# Nanobody mutations at the surface of a bacterial DNA polymerase subunit beta

Target, DNA polymerase subunit beta (possibly a single domain): MKATEEKLNIIKSLKALLTSHFGTNIQDVILFGSQLKGTSTKFSDFDVLIVLKDDYDWQYQDMITDVVYDMELNYDILFDKHLVSLNEMKNSLKGEEPIYKNAIKHGLYA

Starting nanobody: QVQLVESGGGLVQSGDSLRLSCTASGRISGFNVLGWYRQAPGKRRELVADIYLFGITDYADSVKGRFTISRDNTKDTVYLQMNSLKPEDTAVYYCNAYSVRREKSYWGKGTQVTVSS

Here is the predicted structure of the unmutated complex.
Amino acid sequence: MKATEEKLNIIKSLKALLTSHFGTNIQDVILFGSQLKGTSTKFSDFDVLIVLKDDYDWQYQDMITDVVYDMELNYDILFDKHLVSLNEMKNSLKGEEPIYKNAIKHGLYA
Amino acid sequence: QVQLVESGGGLVQSGDSLRLSCTASGRISGFNVLGWYRQAPGKRRELVADIYLFGITDYADSVKGRFTISRDNTKDTVYLQMNSLKPEDTAVYYCNAYSVRREKSYWGKGTQVTVSS
């Protein structure tokens, strides 16, 4: 079985859905964590990092959450989503956190 | 199958600079990490520098401030600029690429760098 290819299809679908709502501001969707490493159960969340071109506020985060929720309902999947902007990755303490660096370095890109 | 070919090695004097190149037979944008490793006689292969997406780089402590890794996606090439070379930098330098999607590392055959005192 090509488990990685199936996971790739899931996150490509998420990226396509997000892009349909938010356009080219969606830079990347990156799968990491237990689903990538094969240590998950069928009830484990899909850890995803959503990389945005622009900085964002709480209202924008809520809109992204709503779109992710629509996919969760339609596909019977749970996502544990994380957001970061390109600026945050380069210029903030958030970008230095291990969770974001590990996702960027070792994650599966949509 | 992706092939990696290193070039730019040679014999230099202490204090000199060299630039190593590694050209891939495929698109380097498809790899999570590209890097340089080195192996001196009688020692284990060690990481020198890695370059990831979004401009993230890592360096071994022994080369920080002296070596710079970079990439040119249009030429499918990764570079290692080595300044202020020391005799302890003498080694075979290997290019490496890793793809999470393919679950596979690719290695070049290496290029010798020799730094005389």

The site on the target combines helical residues, including Thr4, Leu8, Leu36, Leu86, Met89, Ile104, Lys105 and His106, with strand residues such as Asp28 and Val51 and a loop of Gly107, Leu108 and Tyr109. The binder meets it with CDR1, CDR2 and CDR3. Numbering is sequential along each chain and follows no antibody scheme.

All structures and effects here come from structure prediction, and no binding has been measured. Each step mutates the incumbent, the best binder so far, and is compared with it.

## CDR2 and its neighboring loops

Q: In step 1, what follows from Phe54 to Asp with Asp58 to Ser?

A: The variant is predicted to bind far worse, and the starting design stays. In CDR2, Phe54 lies against target Leu86, Met89, Ile104 and Tyr109, while Asp58 forms a salt bridge with target Lys105. The variant has no reliable placement. Putting a charge on a greasy patch and removing an ion pair could both contribute.

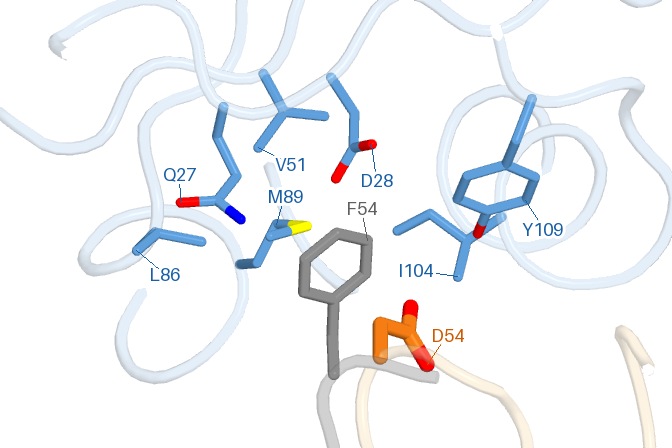
Phe54 to Asp, laid onto the earlier pose near target Leu86, Met89, Ile104 and Tyr109, with the old side chain gray, the new one orange and target residues blue. In every panel, a dashed line is a polar contact in that particular model; the text goes by what most predictions agree on, which may be fewer bonds.

Q: Step 2 combines Ile56 to Asp and Arg101 to Ile. How does it fare?

A: Predicted affinity decreases sharply, so neither is kept. Ile56 in CDR2 touches target Ile104. Arg101 in CDR3 rests on target Leu8 and Leu108, close to the like charge of target Lys12. The new complex is too uncertain to read, but isoleucine seems suited to those leucines, making Asp56 the likelier problem.

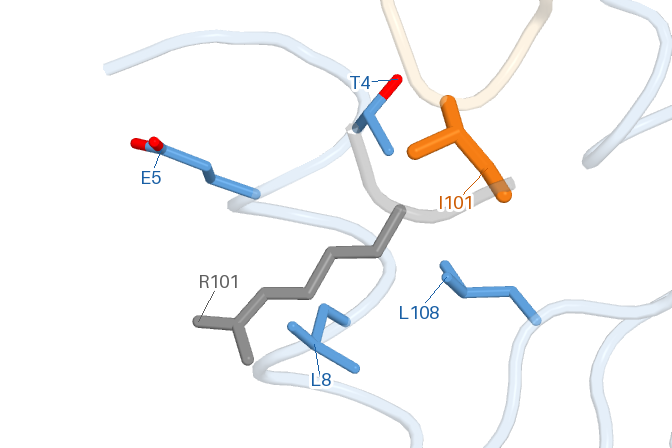
Arg101 to Ile, with target Thr4, Glu5, Leu8 and Leu108.

Q: What do Asn32 to Pro and Tyr52 to Asp do in step 3?

A: The predicted effect is strongly negative, and both are dropped. Asn32 in CDR1 hydrogen-bonds to the backbone of target Gly107, and Tyr52 in CDR2 leans on target Lys105. No dependable pose emerges. Proline cannot donate a hydrogen bond and aspartate offers little packing surface, so either may matter.

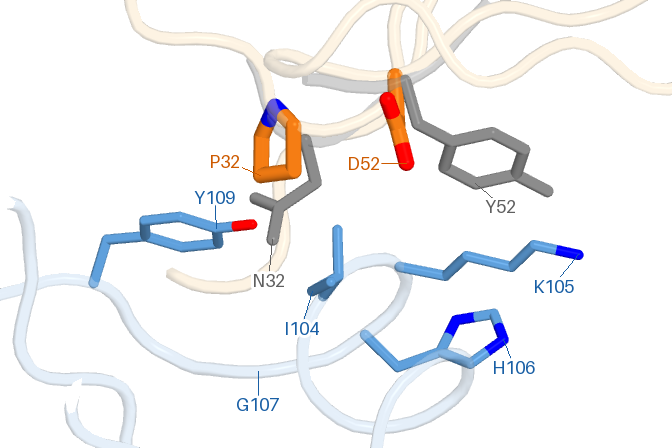
Asn32 to Pro and Tyr52 to Asp, laid onto the earlier pose by target Lys105 and Gly107.

Q: Step 4 takes Leu53 to Met and Ile56 to Asn. What happens?

A: Predicted affinity is much lower, leaving the incumbent in place. These CDR2 residues cover target Tyr109 and Ile104 respectively, and the variant cannot be placed with confidence. As in step 2, a polar group replaces Ile56, which suggests a need for hydrophobic character there, though neither step isolates it.

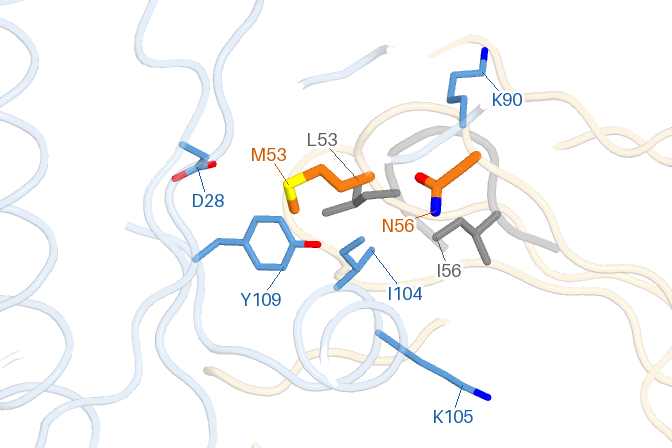
Ile56 to Asn and Leu53 to Met, with target Ile104, Lys105 and Tyr109.

## Around the target's Gly107 to Tyr109 loop

Q: In step 5, what follows from Leu34 to Val with Leu53 to Arg?

A: The variant is predicted to bind better and becomes the incumbent. Position 34 in CDR1 has no persistent target contact before or after. Arg53 lies on target Tyr109, as leucine does. Arginine can favor an aromatic face through a cation–π interaction, but the unchanged contacts do not explain the gain or assign it to either mutation.

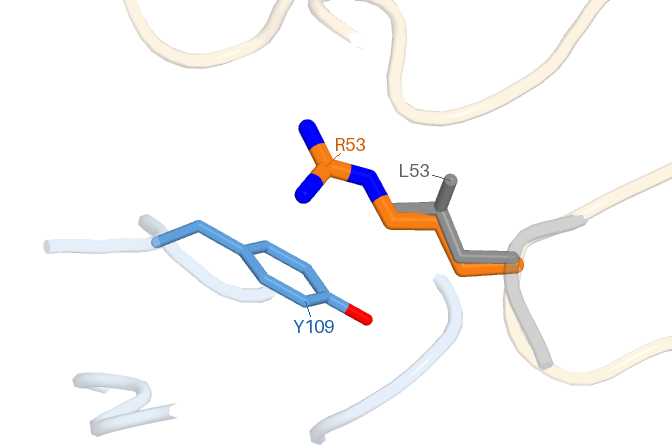
Leu53 to Arg, beside target Tyr109.

Q: Step 6 combines Arg53 to Leu and Val100 to Met. How does it fare?

A: The pair is computed to be highly unfavorable and is discarded. It undoes the arginine on target Tyr109 and lengthens a CDR3 side chain nestled among target Leu36, His106 and Leu108. The pose becomes unreliable. Leu53 is compatible with the starting complex, so Met100 is a suspect, although Val34 now makes the background different.

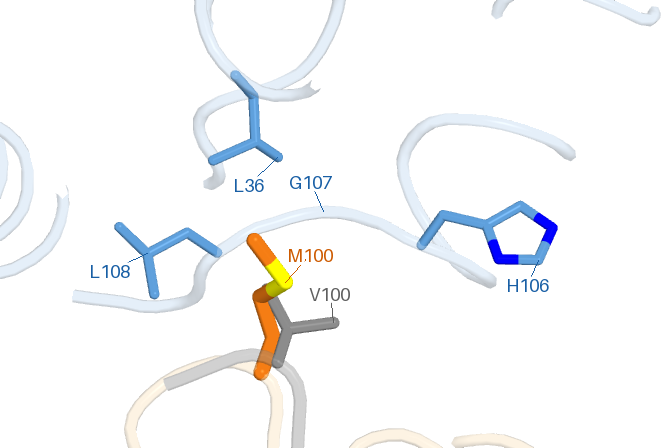
Val100 to Met, among target Leu36, His106, Gly107 and Leu108.

Q: What do Phe54 to Tyr and Arg101 to Leu do in step 7?

A: Predicted affinity increases greatly, and both mutations carry forward. Tyr54 keeps the ring's contacts with target Val51, Leu86, Met89 and Ile104. It loses target Tyr109 for now, but reaches target Gln27 and Asp28, hydrogen-bonding to the latter. Leu101 still covers target Leu8 and Leu108, without a positive charge near target Lys12. The added hydrogen bond and the relieved repulsion may both help.

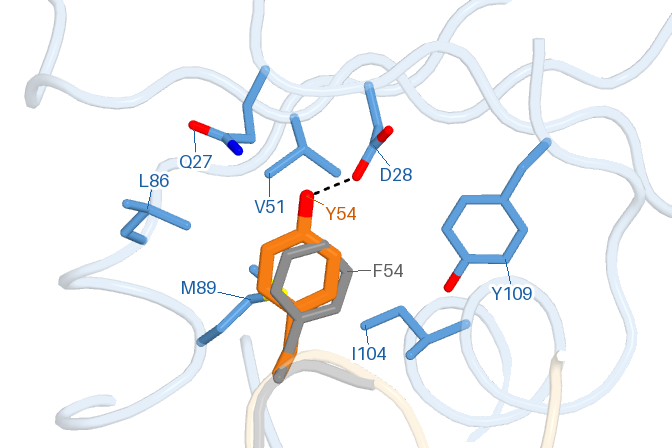
Phe54 to Tyr, with target Gln27, Asp28, Val51, Leu86, Met89 and Ile104.

Q: Step 8 takes Tyr52 to His and Glu103 to Gln. What happens?

A: The predicted effect is large and negative, so the incumbent stands. His52 still meets target Lys105. In CDR3, Glu103 only grazes target Thr4, and Gln103 brushes both Thr4 and target Leu36. Binder Val100 gains target Gly107, while Tyr54 loses target Ile104. The smaller ring at 52 may support CDR2 less well, but these shifts hardly account for so large a drop.

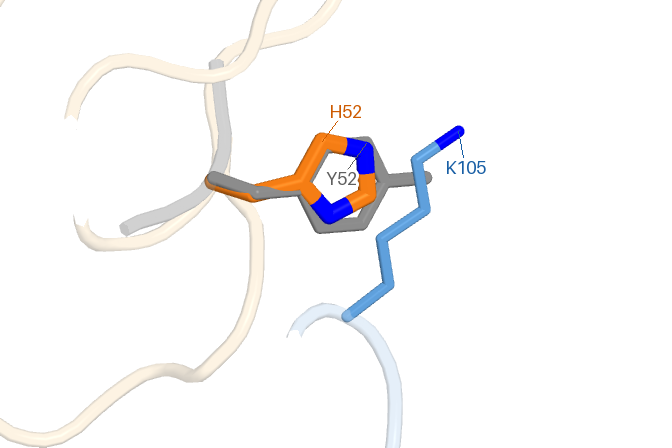
Tyr52 to His, beside target Lys105.

Q: In step 9, what follows from Asn32 to Tyr with Tyr54 to Glu?

A: Predicted affinity falls steeply, and neither is retained. The prediction finds no convincing arrangement. Bulky tyrosine replaces the small amide bonded to target Gly107, while glutamate removes the ring from the hydrophobic patch and could repel target Asp28.

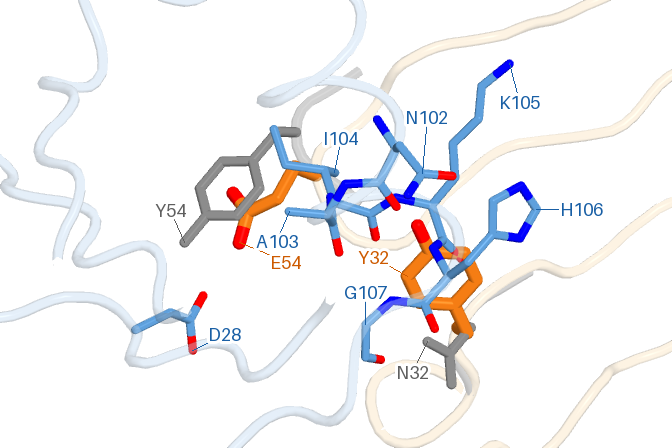
Tyr54 to Glu and Asn32 to Tyr, laid onto the earlier pose near target Asp28, Ile104 and Gly107.

Q: Step 10 combines Asn32 to Tyr and Val100 to Thr. How does it fare?

A: This variant is predicted to bind much worse and is set aside. The pose is again uncertain, even with binder Tyr54 intact, which adds suspicion to losing Asn32's backbone bond. However, threonine also brings a hydroxyl to valine's largely nonpolar spot by target Leu36 and Leu108.

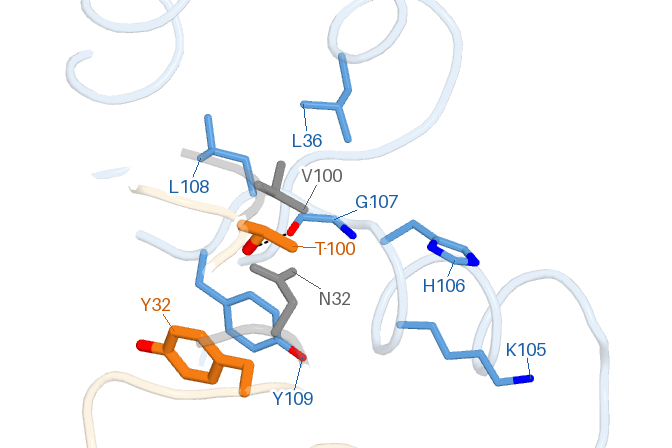
Val100 to Thr and Asn32 to Tyr, with target Leu36, His106, Gly107 and Leu108.

Q: What do Tyr54 to Lys and Leu101 to Gly do in step 11?

A: They are computed to be very unfavorable, and the incumbent is unchanged. No trustworthy complex results. Lysine might pair with target Asp28, but it lacks a flat ring for the neighboring hydrophobic patch, and glycine leaves no side chain for target Leu8 and Leu108.

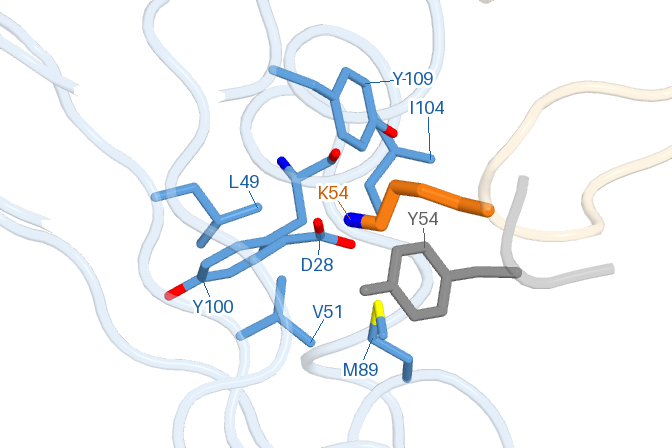
Tyr54 to Lys, laid onto the earlier pose near target Asp28, Val51, Met89 and Ile104.

## Around the target's Ile104 and Lys105

Q: Step 12 takes Val33 to Ala and Tyr52 to Trp. What happens?

A: Predicted affinity is higher, and this becomes the incumbent. In CDR1, Ala33 touches target Lys105, whereas valine has no lasting contact. Trp52 extends from that lysine to target Lys101. Binder Asn32 adds packing and a backbone hydrogen bond with Lys105, whose salt bridge switches from binder Asp58 to Asp50. Tyr54 lets go of target Gln27, and Leu101 of target Leu8. The small residue and broad ring plausibly enclose Lys105 better together.

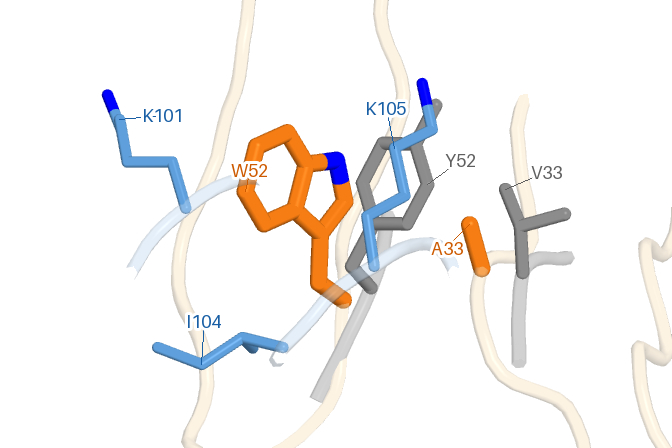
Tyr52 to Trp and Val33 to Ala, with target Lys101, Ile104 and Lys105.

Q: In step 13, what follows from Asp50 to Thr with Tyr54 to His?

A: Predicted affinity decreases greatly, so both are rejected. Thr50 in CDR2 loses the salt bridge to target Lys105, which returns to binder Asp58. His54 keeps the hydrogen bond to target Asp28 and touches target Met89 and Ile104, but misses Val51, Leu86 and Tyr109. Binder Trp52 also slips off target Lys101. The Asp28 bond apparently cannot offset these combined losses.

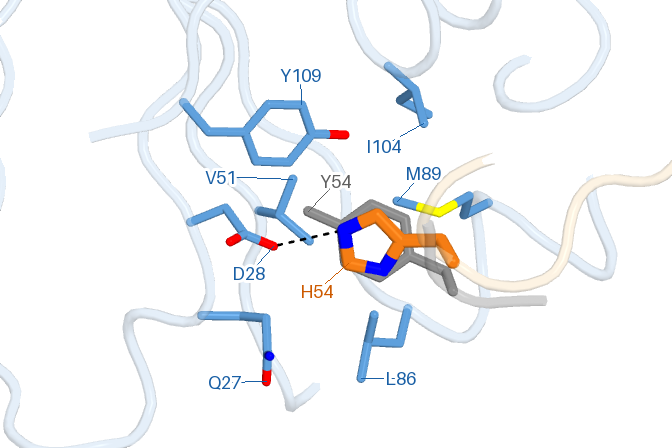
Tyr54 to His, with target Asp28, Val51, Leu86, Met89, Ile104 and Tyr109.

Q: Step 14 combines Trp52 to Tyr and Val100 to Met. How does it fare?

A: It is predicted to bind worse, and the incumbent holds. Tyr52 reaches target Lys105 but not Lys101, and the salt bridge moves from binder Asp50 back to Asp58. Met100 keeps target Leu36 and Gly107 while losing His106 and Leu108. Methionine can therefore be accommodated here, unlike in step 6, but seems to fit less snugly than valine.

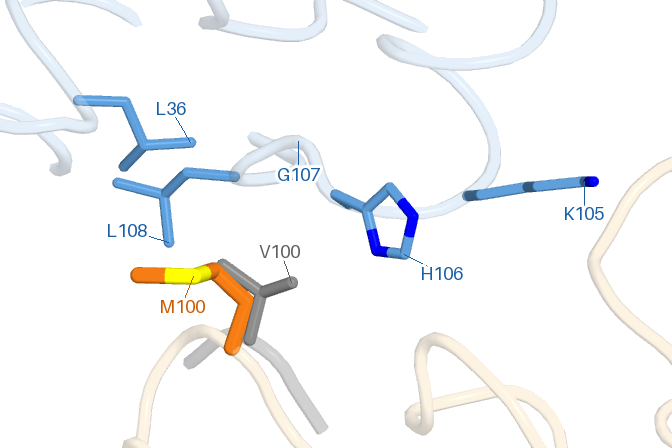
Val100 to Met, with target Leu36, His106, Gly107 and Leu108.

Q: What do Trp52 to Asn and Tyr54 to Ile do in step 15?

A: The predicted effect is strongly negative, and neither survives. Asn52 leaves both target lysines for target Ile104. Ile54 touches only that same isoleucine, giving up the Asp28 bond and the rest of the patch. Binder Asn32 and Tyr98 also stop packing against target Lys105. Removing both rings probably leaves CDR2 too little surface.

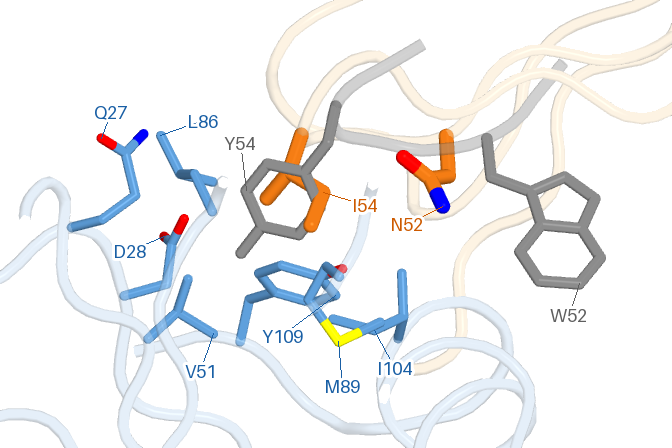
Tyr54 to Ile and Trp52 to Asn, with target Asp28, Met89 and Ile104.

Q: Step 16 takes Ala33 to Asp and Tyr54 to Leu. What happens?

A: Predicted affinity is far lower, so the incumbent remains. Asp33 touches target Lys105 without forming a salt bridge. Leu54 retains target Met89, Ile104 and Tyr109 but loses Asp28, Val51 and Leu86. In CDR3, Tyr98 loses its contact with target Lys105 and its hydrogen bond to target His106. Leucine may lack the necessary reach, and aspartate may unsettle its neighbors.

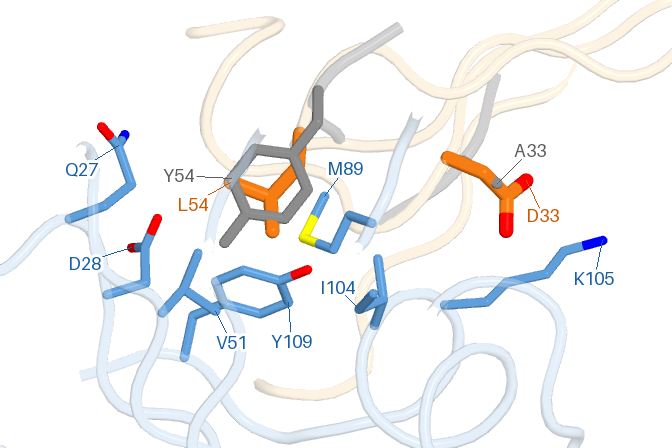
Tyr54 to Leu and Ala33 to Asp, with target Asp28, Met89, Ile104, Lys105 and Tyr109.

## CDR2 and the outer contacts

Q: In step 17, what follows from Trp52 to Gly with Leu101 to Tyr?

A: The variant is predicted to bind far worse and is not adopted. Gly52 abandons target Lys101 and Lys105, and nearby binder Tyr54 loses packing against target Asp28, Ile104 and Tyr109. Tyr101 keeps target Leu108 and regains Leu8, so the missing tryptophan looks the likelier cause.

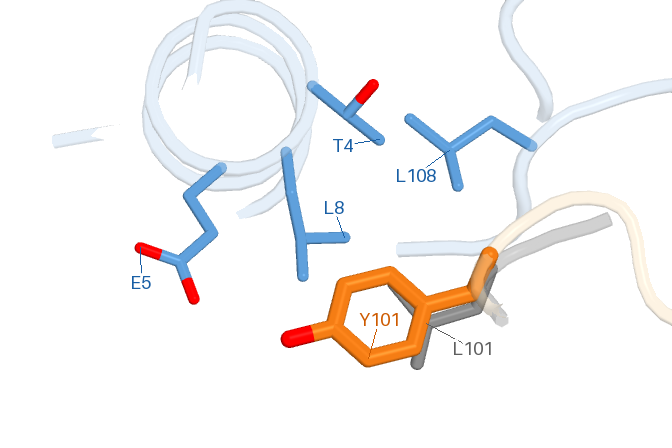
Leu101 to Tyr, with target Thr4, Glu5, Leu8 and Leu108.

Q: Step 18 combines Trp52 to Gly and Glu103 to Asp. How does it fare?

A: Predicted affinity drops sharply, and both are discarded. The shorter Asp103 loses the incumbent's hydrogen bond to target Thr4. Gly52 again makes no stable contact, and binder Tyr54 again leaves target Ile104 and Tyr109. This repetition suggests that Trp52 also helps position Tyr54.

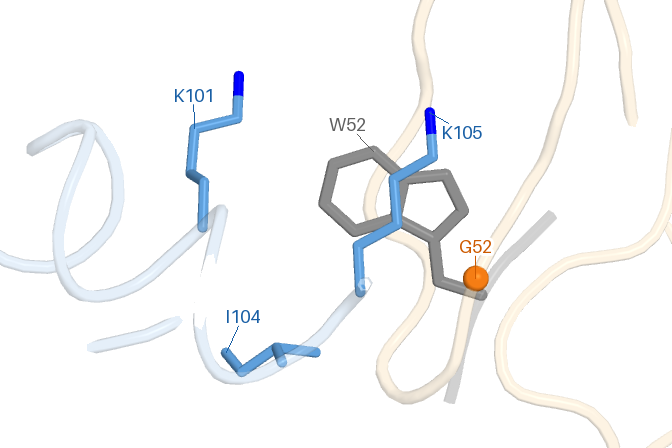
Trp52 to Gly, with target Lys101, Ile104 and Lys105.

Q: What do Asn32 to Asp and Tyr54 to Phe do in step 19?

A: They are computed to be highly unfavorable, so the incumbent stays. The pose is no longer credible. Phenylalanine cannot hydrogen-bond to target Asp28, but it does fit in the starting design. That points toward Asp32, which lacks asparagine's side-chain donor for the backbone at target Lys105 and Gly107.

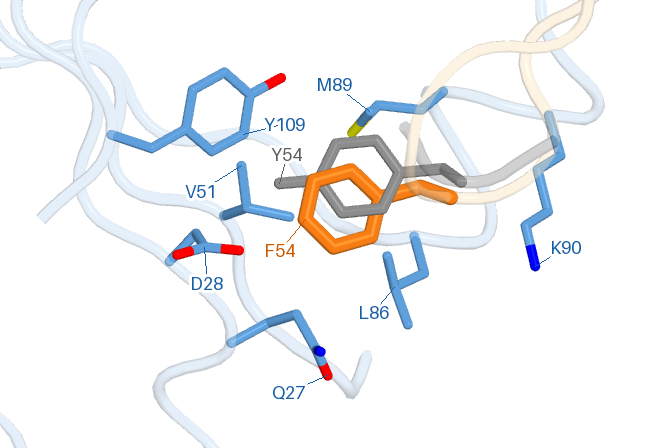
Tyr54 to Phe, with target Asp28, Val51, Leu86, Met89 and Tyr109.

## The whole interface

The best design is the incumbent from step 12, carrying Ala33, Val34, Trp52, Arg53, Tyr54 and Leu101. It is predicted to bind far better than the start, with a confidently modelled interface.

Final nanobody: QVQLVESGGGLVQSGDSLRLSCTASGRISGFNAVGWYRQAPGKRRELVADIWRYGITDYADSVKGRFTISRDNTKDTVYLQMNSLKPEDTAVYYCNAYSVLREKSYWGKGTQVTVSS

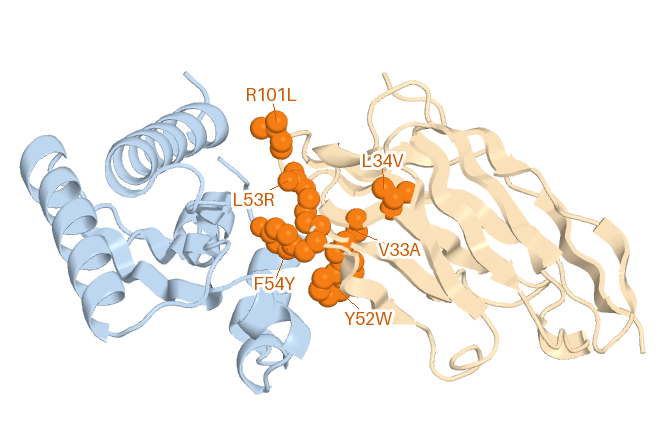
The whole final complex, with the target pale blue, the binder pale orange and side chains that differ from the start as orange spheres.

Because the mutations come in pairs, single-position preferences are inferences. The predictions favor an aromatic core in CDR2, with Tyr54 covering target Val51, Leu86, Met89 and Ile104 while bonding to Asp28, and Trp52 spanning target Lys101 and Lys105. Around Lys105, they favor a small Ala33, an acidic partner in Asp50, and the amide of Asn32 bonded to the target backbone.

Nonpolar side chains suit the flanks: Ile56 on target Met89 and Ile104, compact Val100 among target Leu36, His106 and Leu108, and Leu101 on target Leu108. Arg53, which arrives together with Val34, covers target Tyr109, while binder Tyr98 and Glu103 hydrogen-bond to target His106 and Thr4.

The predictions argue against replacing Asn32, shrinking the ring at 52, putting charged, aliphatic or smaller-ring residues at 54, making 56 polar, or making 100 longer or more polar. At 101, they suggest keeping a hydrophobic side chain and avoiding positive charge near target Lys12.